# Mutating a nanobody against a TonB family protein

The target is a TonB family protein from Sporocytophaga, possibly a single domain of it.

Target sequence: MHKIVFTASFLMFSSVVSFSQTSNKNFAVSKTKETSYVNGEDDLYGFIFKHLKYSEEAKAKKIEGEVMVSFFVEKDSSITNIKILRDMGYGCGDSIRALFKNIKYVPAQENGVAVRSNVMVNIPVRSH

Starting nanobody, numbered sequentially along the chain: QVQLVESGGGLVQAGASLRLSCAASGSIADISKGTMGWYRQAPGKQRELVAAIRIASFRLNYADSVKGRFTISRDRAKNMVYLQMNSLKPEDTAVYYCNFRLRDPTLDENSWGQGTQVTVSS

Predicted structure:
């Protein structure tokens, strides 16, 4: 049985080898569940939009851009080691760091067990 | 269905930079539930992931071979995804494809662009 391997998803939802029950892979040998924002992936933008604080300078200059941030999601859902990898100035990086100190993610899982994972996100910011 | 149009490829010298663009069209709900990314295929090789961004969570992923050199980004207002490629090497020579895939793989929502050639001379 041939399968197309060039599929774009680096999300590991599908079994890699799709034959016989001796390859009963759904018993978690290659099963991963990636970490996600605790209120659901689709709600992260709305949370950031509602809660991100902008400096008076940022608001006056009507800034628009992106802030790249990385962090670890711990097995207990806490976020640690928040790093601003690309800032755009105007205090945006510090505001993102402050916002993320109190946010929670559902931890990643390997074979049903919570694991620590690294997350990198490119957060859109718009002061106007 | 999502339609994808790439641009920005070309011939450059090693060490140069290039920016690829991917314009996406289709239902906003469809796009928001998926991952956009760049793949590349060199002659005689299988297509491989270069960089991806999950639209709803802004989650980024990079191939190890391009980390620190390539940056994927998105212009939300224009529904564009970009690949900034810095410090280009001859081994980056390939056809680069834009891809869209739903997070929940029903196996039938996997859209590809036409591809754009990037050639890096030594």
């Amino acid at each position: 049985m041939h399968k197309i391997v060039f599929t774009a998803s680096f999300l590991m939802f599908s079994s890699v080898v799709s034959f016989s029950q001796t390859s009963n892979k759904n018993f978690a040998v290659s099963k991963t569940k990636e970490t996600s924002y605790v209120n659901g992936e689709d709600d992260l933008y709305g949370f950031i939009f509602k809660h991100l604080k902008y400096s008076e300078e940022a608001k006056a200059k009507k800034i628009e851009g992106e802030v790249m941030v990385s962090f670890f999601v711990e097995k207990d859902s806490s976020i640690t080691n928040i790093k601003i990898l690309r800032d755009m100035g105007y205090g945006c990086g510090d505001s993102i760091r402050a916002l993320f100190k109190n946010i929670k993610y559902v931890p990643a899982q390997e074979n049903g067990v919570a694991v620590r994972s690294n997350v990198m996100v490119n957060i859109p910011v718009r002061s106007h | 269905q999502v339609q994808l149009v790439e641009s920005g490829g070309g011939l450059v010298q090693a060490g140069a930079s290039l920016r690829l663009s991917c314009a996406a069209s289709g239902s906003i709900a469809d796009i928001s539930k998926g991952t956009m990314g760049w793949y590349r295929q060199a002659p005689g090789k299988q297509r491989e992931l270069v960089a991806a961004i999950r639209i709803a969570s802004f989650r980024l992923n990079y191939a190890d071979s391009v980390k620190g050199r390539f940056t994927i980004s998105r212009d939300r207002a224009k529904n564009m995804v970009y690949l900034q490629m810095n410090s280009l090497k001859p081994e980056d020579t390939a056809v680069y494809y834009c891809n869209f895939r739903l997070r929940d793989p029903t196996l039938d929502e996997n859209s590809w662009g036409q591809g754009t050639q990037v050639t890096v001379s030594s």

All structures and binding outcomes here are computed, and none comes from experiment.

## Step 1: Leu60Pro

The binder's Leu60, in CDR2, lies against Met68, Met120, Val121 and Asn122 on the target's strands and makes a main-chain hydrogen bond with Met120. With proline there, the design ranks worse than the start and has no reliable predicted placement. Proline lacks an amide hydrogen and constrains the backbone, so it probably disrupts the strand-like pairing.

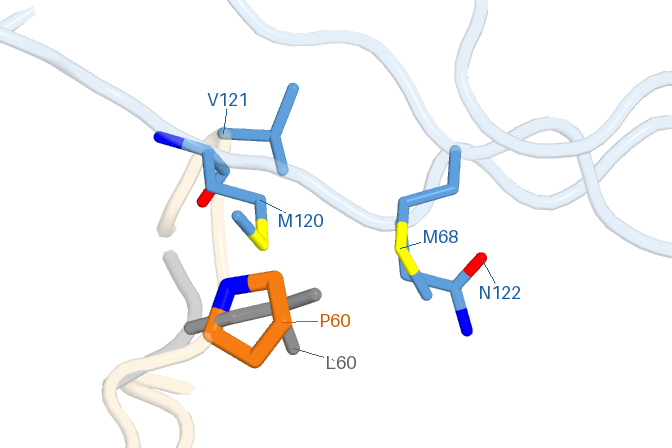
Leu60Pro laid onto the earlier design's pose near target Met68, Met120, Val121 and Asn122, with the old side chain gray, the new one orange and target residues blue. These views use one predicted model apiece and draw its polar contacts as dashes; some don't hold up in repeat predictions, and the text doesn't count them.

## Step 2: Ser57Asn, Phe58Gly and Pro105Arg

In CDR2, Ser57 touches and hydrogen-bonds to the target's Glu41, while Phe58 rests against target Tyr45 and Pro124 and pairs its backbone with Asn122. Pro105, in CDR3, has no consistent contact. Together the mutations give a predicted loss, and the docking becomes uncertain. Removing the phenyl ring is a plausible cause, but the three effects cannot be separated.

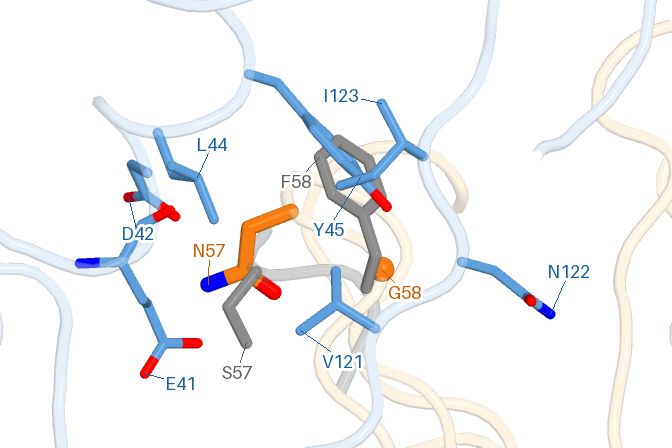
Ser57Asn and Phe58Gly near target Glu41, Asp42, Tyr45 and Asn122.

## Step 3: Arg54Leu

Arg54, in the binder's CDR2, forms salt bridges with the target's loop residue Glu34 and helix residue Glu41. Leucine is expected to hurt, and no dependable pose emerges. A hydrocarbon side chain cannot pair with either carboxylate, which suggests that this acidic patch needs a positive partner.

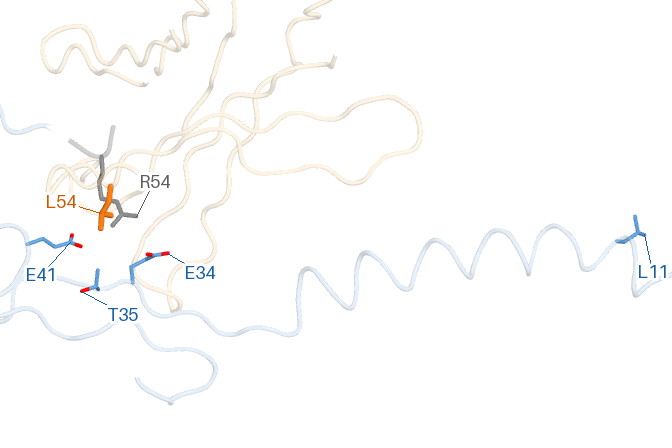
Arg54Leu with target Glu34, Thr35 and Glu41.

## Step 4: Ser57Arg

This time Ser57, the small residue hydrogen-bonded to the target's Glu41, changes alone. The arginine variant ranks worse, with its position on the target unresolved. A positive charge beside a glutamate looks attractive, but there may be too little room against the helix for so long a side chain.

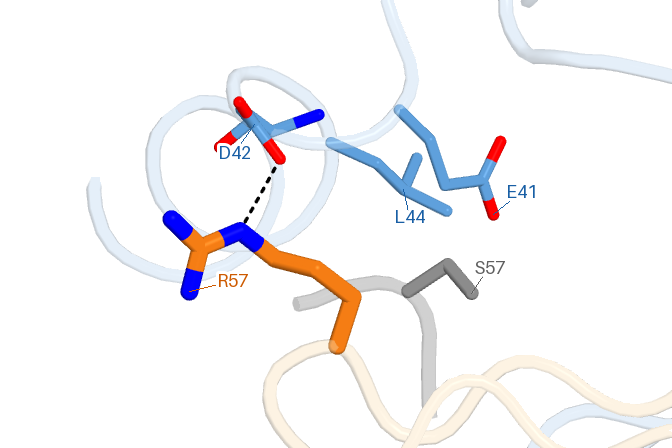
Ser57Arg with target Glu41, Asp42 and Leu44.

## Step 5: Asn61Tyr

Asn61, in CDR2, makes no lasting contact with the target. Tyrosine brings a predicted gain, and this becomes the best design so far. The pose shifts, Tyr61 leans against and hydrogen-bonds to the target's Glu34, and the binder's Arg59 now also nestles against that glutamate. Tyrosine probably spans a gap that asparagine cannot, offering both a flat surface and a hydrogen-bond donor.

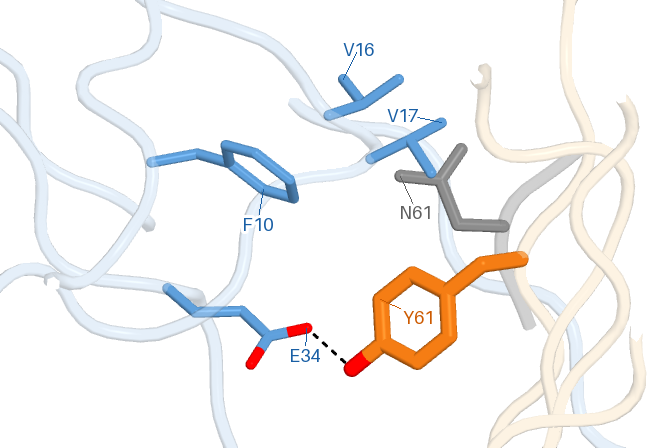
Asn61Tyr with target Phe10, Val16, Val17 and Glu34.

## Step 6: Phe58Thr

In the Tyr61 design, the binder's Phe58 still contacts target Tyr45 and Pro124, with its backbone bonded to Asn122. Threonine ranks far worse and leaves no trustworthy pose. It could in principle keep the backbone bond, so the likely problem is the missing ring, whose broad face suits the target's tyrosine and proline.

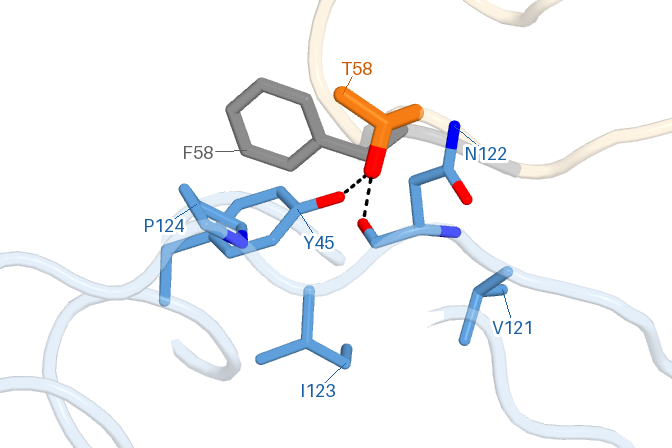
Phe58Thr with target Tyr45, Asn122 and Pro124.

## Step 7: Leu60His

The binder's Leu60 now touches target Met68, Met120 and Asn122 and retains its main-chain bond to Met120. The result with histidine is a large predicted loss, without a well-defined binding mode. A rigid, polar imidazole is probably a poor match for a surface formed largely by methionines.

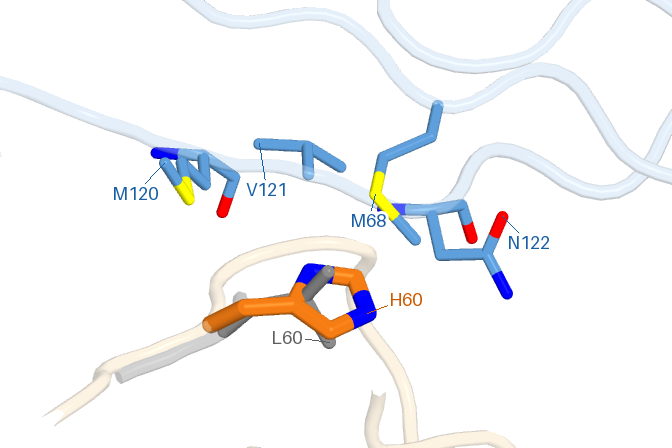
Leu60His laid onto the earlier design's pose, with target Met68, Met120, Val121 and Asn122.

## Step 8: Leu60Lys

The same leucine, lying against the target's two methionines, is changed to lysine. This is expected to hurt badly, and the complex cannot be placed with confidence. Lysine has flexibility and a hydrocarbon stem, but it likely brings an unpaired charge to a spot that prefers a nonpolar group.

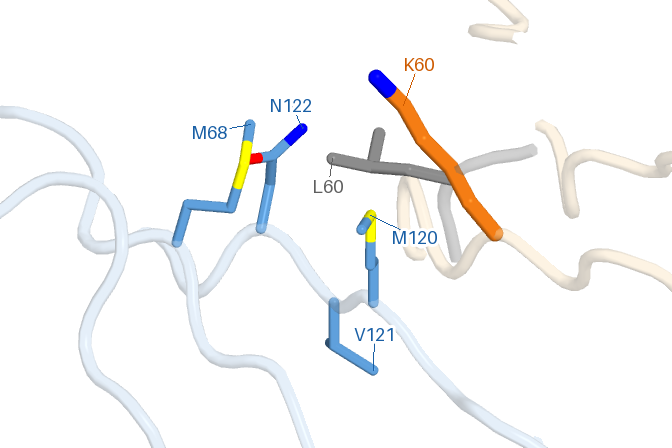
Leu60Lys with target Met68, Met120, Val121 and Asn122.

## Step 9: Tyr61Ile

The binder's Tyr61 gives target Glu34 a hydrogen bond and a packing surface. Isoleucine ranks worse than the best design so far. It finds no stable contact, and in the shifted pose the binder's Arg59 loses both its packing and its salt bridge with Glu34, while Arg103 in CDR3 loses its salt bridge with target Asp42. Hydrophobicity alone seems insufficient here, where tyrosine's reach and hydroxyl may also steady neighboring contacts.

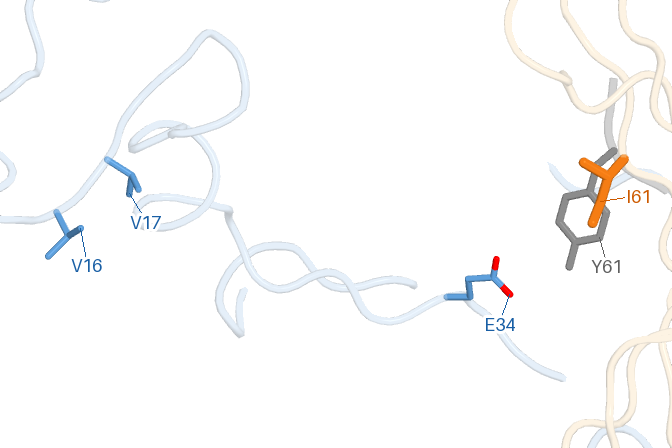
Tyr61Ile with target Val16, Val17 and Glu34.

## Step 10: Ser57Tyr

In the best design so far, the binder's Ser57 simply sits against the target's Glu41. A large predicted loss follows its replacement with tyrosine, and no clear pose remains. The hydroxyl is preserved, but on a bulky ring that probably cannot fit so near the helix.

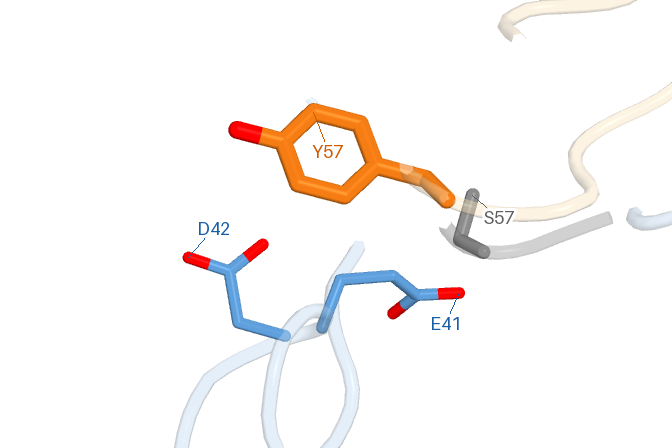
Ser57Tyr with target Glu41 and Asp42.

## Step 11: Ser57Lys

Lysine is next to replace the serine beside the target's Glu41. The variant ranks far worse, and its docking is unreliable. Arginine, tyrosine and lysine have each lost ground as single mutations here, so size is a likelier common cause than charge.

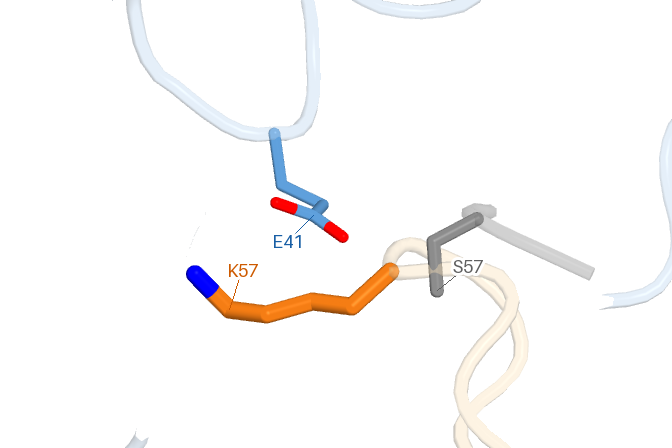
Ser57Lys with target Glu41.

## Step 12: Pro105Asp

Pro105, in the binder's CDR3, has no persistent contact with the target. Aspartate is expected to help, and it joins Tyr61 in the best design so far. Asp105 makes no regular contact either, but the pose moves, and target Asp42 gains a salt bridge with the binder's Arg54 while losing the one with Arg103. The effect is presumably indirect, and the contacts do not explain it.

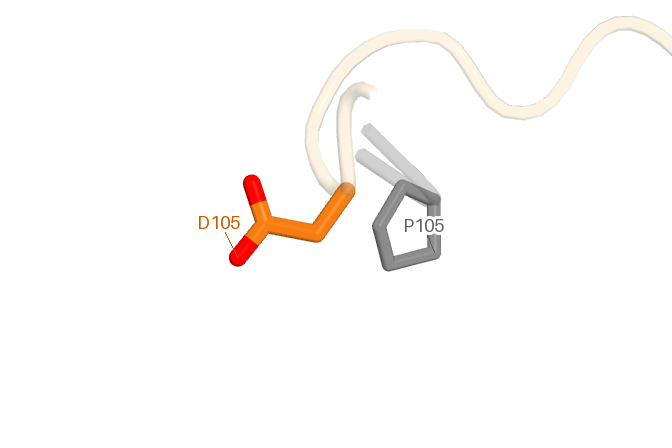
Pro105Asp with the old binder laid onto the new pose, where no target residue is close enough to be drawn.

## Step 13: Arg54Lys, Leu60Val and Asp105Pro

The binder's Arg54 now forms salt bridges with target Glu34 and Asp42 and touches Glu41. Leu60 contacts target Met68, Met120 and Asn122, and Asp105, which reverts to proline, has no steady partner. The combination ranks better and is carried forward as the best design so far.

Lys54 keeps only the Glu34 salt bridge, and Val60 keeps only the packing and backbone bond with Met120. Pro105 remains without a partner. As the pose shifts, the binder's Arg59 gives up a salt bridge with target Glu41, but the framework engages: Thr71 touches and hydrogen-bonds to target Arg86, and the backbone of Ile72 bonds to target Asn122. Valine is compact, nonpolar and comfortable in strands, and may let the framework settle closer, although no single mutation can be credited.

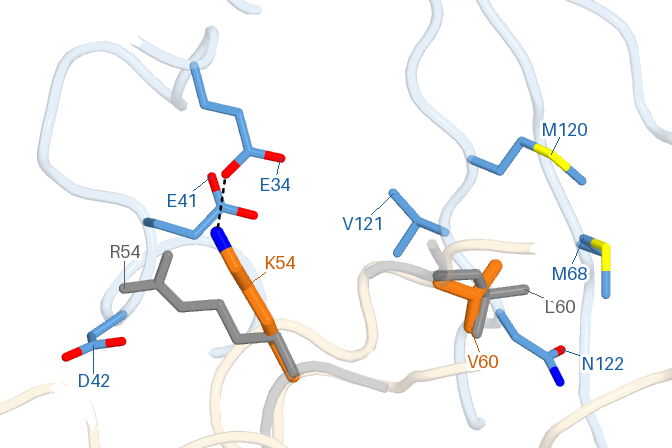
Arg54Lys and Leu60Val with target Glu34, Glu41, Asp42, Met68, Met120 and Asn122.

## Step 14: Arg59Lys

Arg59, in the binder's CDR2, lies against target Glu34 and Val119, forms a salt bridge with Glu34 and hydrogen-bonds to the backbone of Thr35. Lysine produces a large predicted loss.

Lys59 retains most of these contacts and adds target Glu41 and Val121, but no longer packs against Glu34. In the altered pose, the binder's Val60 also reaches Val121, Ala56 moves from target Asp42 to Glu41, and Ser57 loses its hydrogen bond to Glu41 and its contact with target Leu44. The contacts only partly explain so large a drop, but arginine's flat guanidinium may hold CDR2 in position in a way that charge alone cannot.

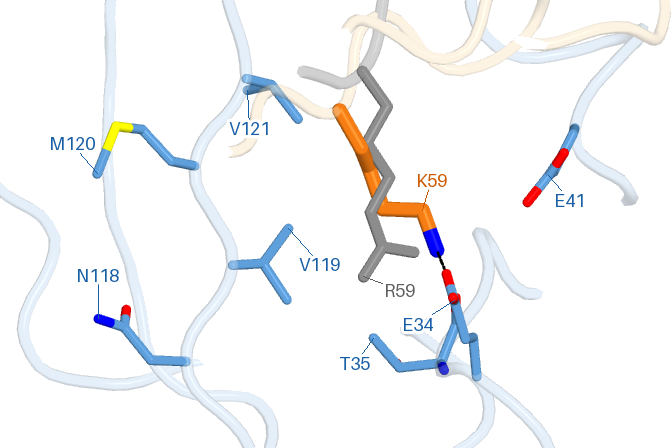
Arg59Lys with target Glu34, Thr35, Glu41, Val119 and Val121.

## Step 15: Lys33Ser, Phe58Tyr and Tyr61Asp

Lys33, in the binder's CDR1, only grazes the target's Asp42. Phe58 meets target Tyr45, Pro124 and Asn122, and Tyr61 holds Glu34. This set ranks far worse than the best design so far.

Tyr58 keeps the phenylalanine's contacts, whereas Ser33 and Asp61 have no steady ones. The pose shifts, the binder's Arg59 loses its packing and salt bridge with Glu34, and Ser57 leaves target Leu44. Asp61 is a reasonable suspect, since it removes the ring and puts a negative charge near a glutamate, but its effect is not isolated.

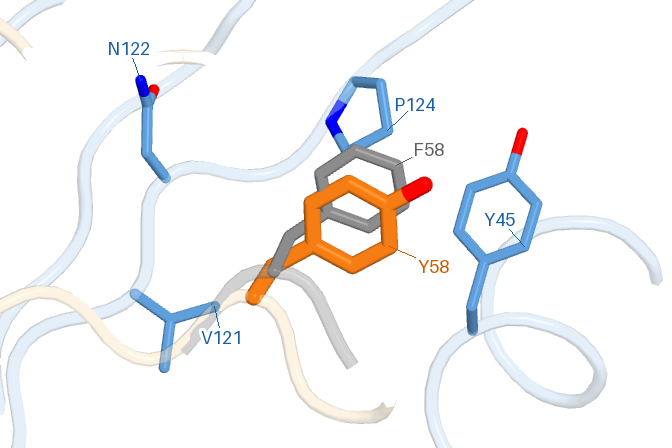
Phe58Tyr with target Tyr45, Val121, Asn122 and Pro124.

## Step 16: Arg59Ala

Alanine replaces the binder arginine that links target Glu34, Thr35 and Val119. It is expected to hurt severely. Ala59 merely brushes target Met120 and Val121, and the pose changes. The binder's Ala56 picks up target Glu41, but Tyr61 loses its hydrogen bond to Glu34, and Ser57 loses its hydrogen bond to Glu41 and its contact with Leu44. As the lysine variant also suggests, Arg59 seems to position its neighbors as well as making its own contacts.

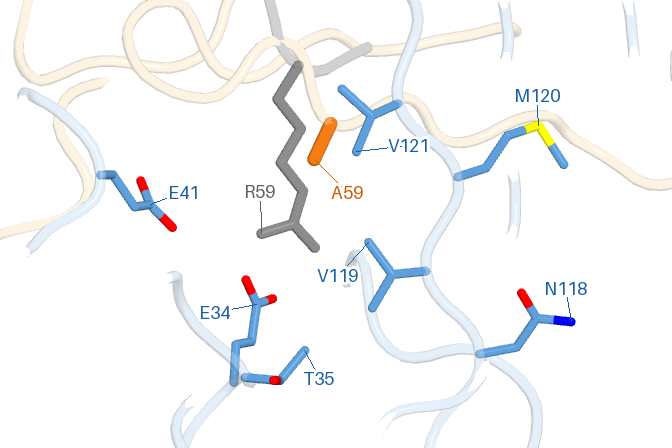
Arg59Ala with target Glu34, Thr35, Val119, Met120 and Val121.

## The resulting design

The best design overall comes from step 13 and differs from the start by Arg54Lys, Leu60Val and Asn61Tyr. It ranks far better than the starting nanobody, and its predicted interface is confident.

Final sequence: QVQLVESGGGLVQAGASLRLSCAASGSIADISKGTMGWYRQAPGKQRELVAAIKIASFRVYYADSVKGRFTISRDRAKNMVYLQMNSLKPEDTAVYYCNFRLRDPTLDENSWGQGTQVTVSS

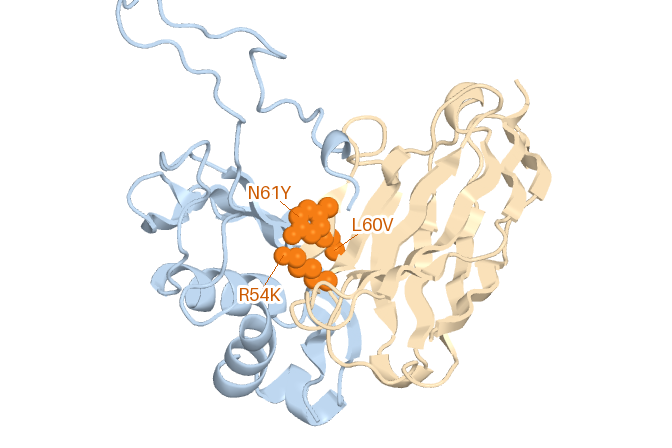
The whole final complex, with the target pale blue, the binder pale orange and side chains that differ from the start as orange spheres.

## What this target wants from a binder

The predictions favor an interface carried by CDR2. Around the target's Glu34, they favor a positive residue at binder position 54, arginine specifically at 59 and tyrosine at 61. Against the target helix, position 57 does best as a small serine, beside Ala56, and position 58 as an aromatic ring meeting target Tyr45 and Pro124. Phenylalanine is the supported choice there, since tyrosine appears only in a losing combination.

Along the target's strand, the modelled complexes favor an aliphatic residue at binder position 60, leucine or valine, with the backbones of 58 and 60 free to pair with target Asn122 and Met120. The framework extends this surface, with Tyr62, Thr71 and Ile72 meeting target Met120, Arg86 and Asn122 respectively.

The changes predicted to hurt are leucine at 54, bulk at 57, loss of the ring at 58 or 61, lysine or alanine at 59, and proline, histidine or lysine at 60.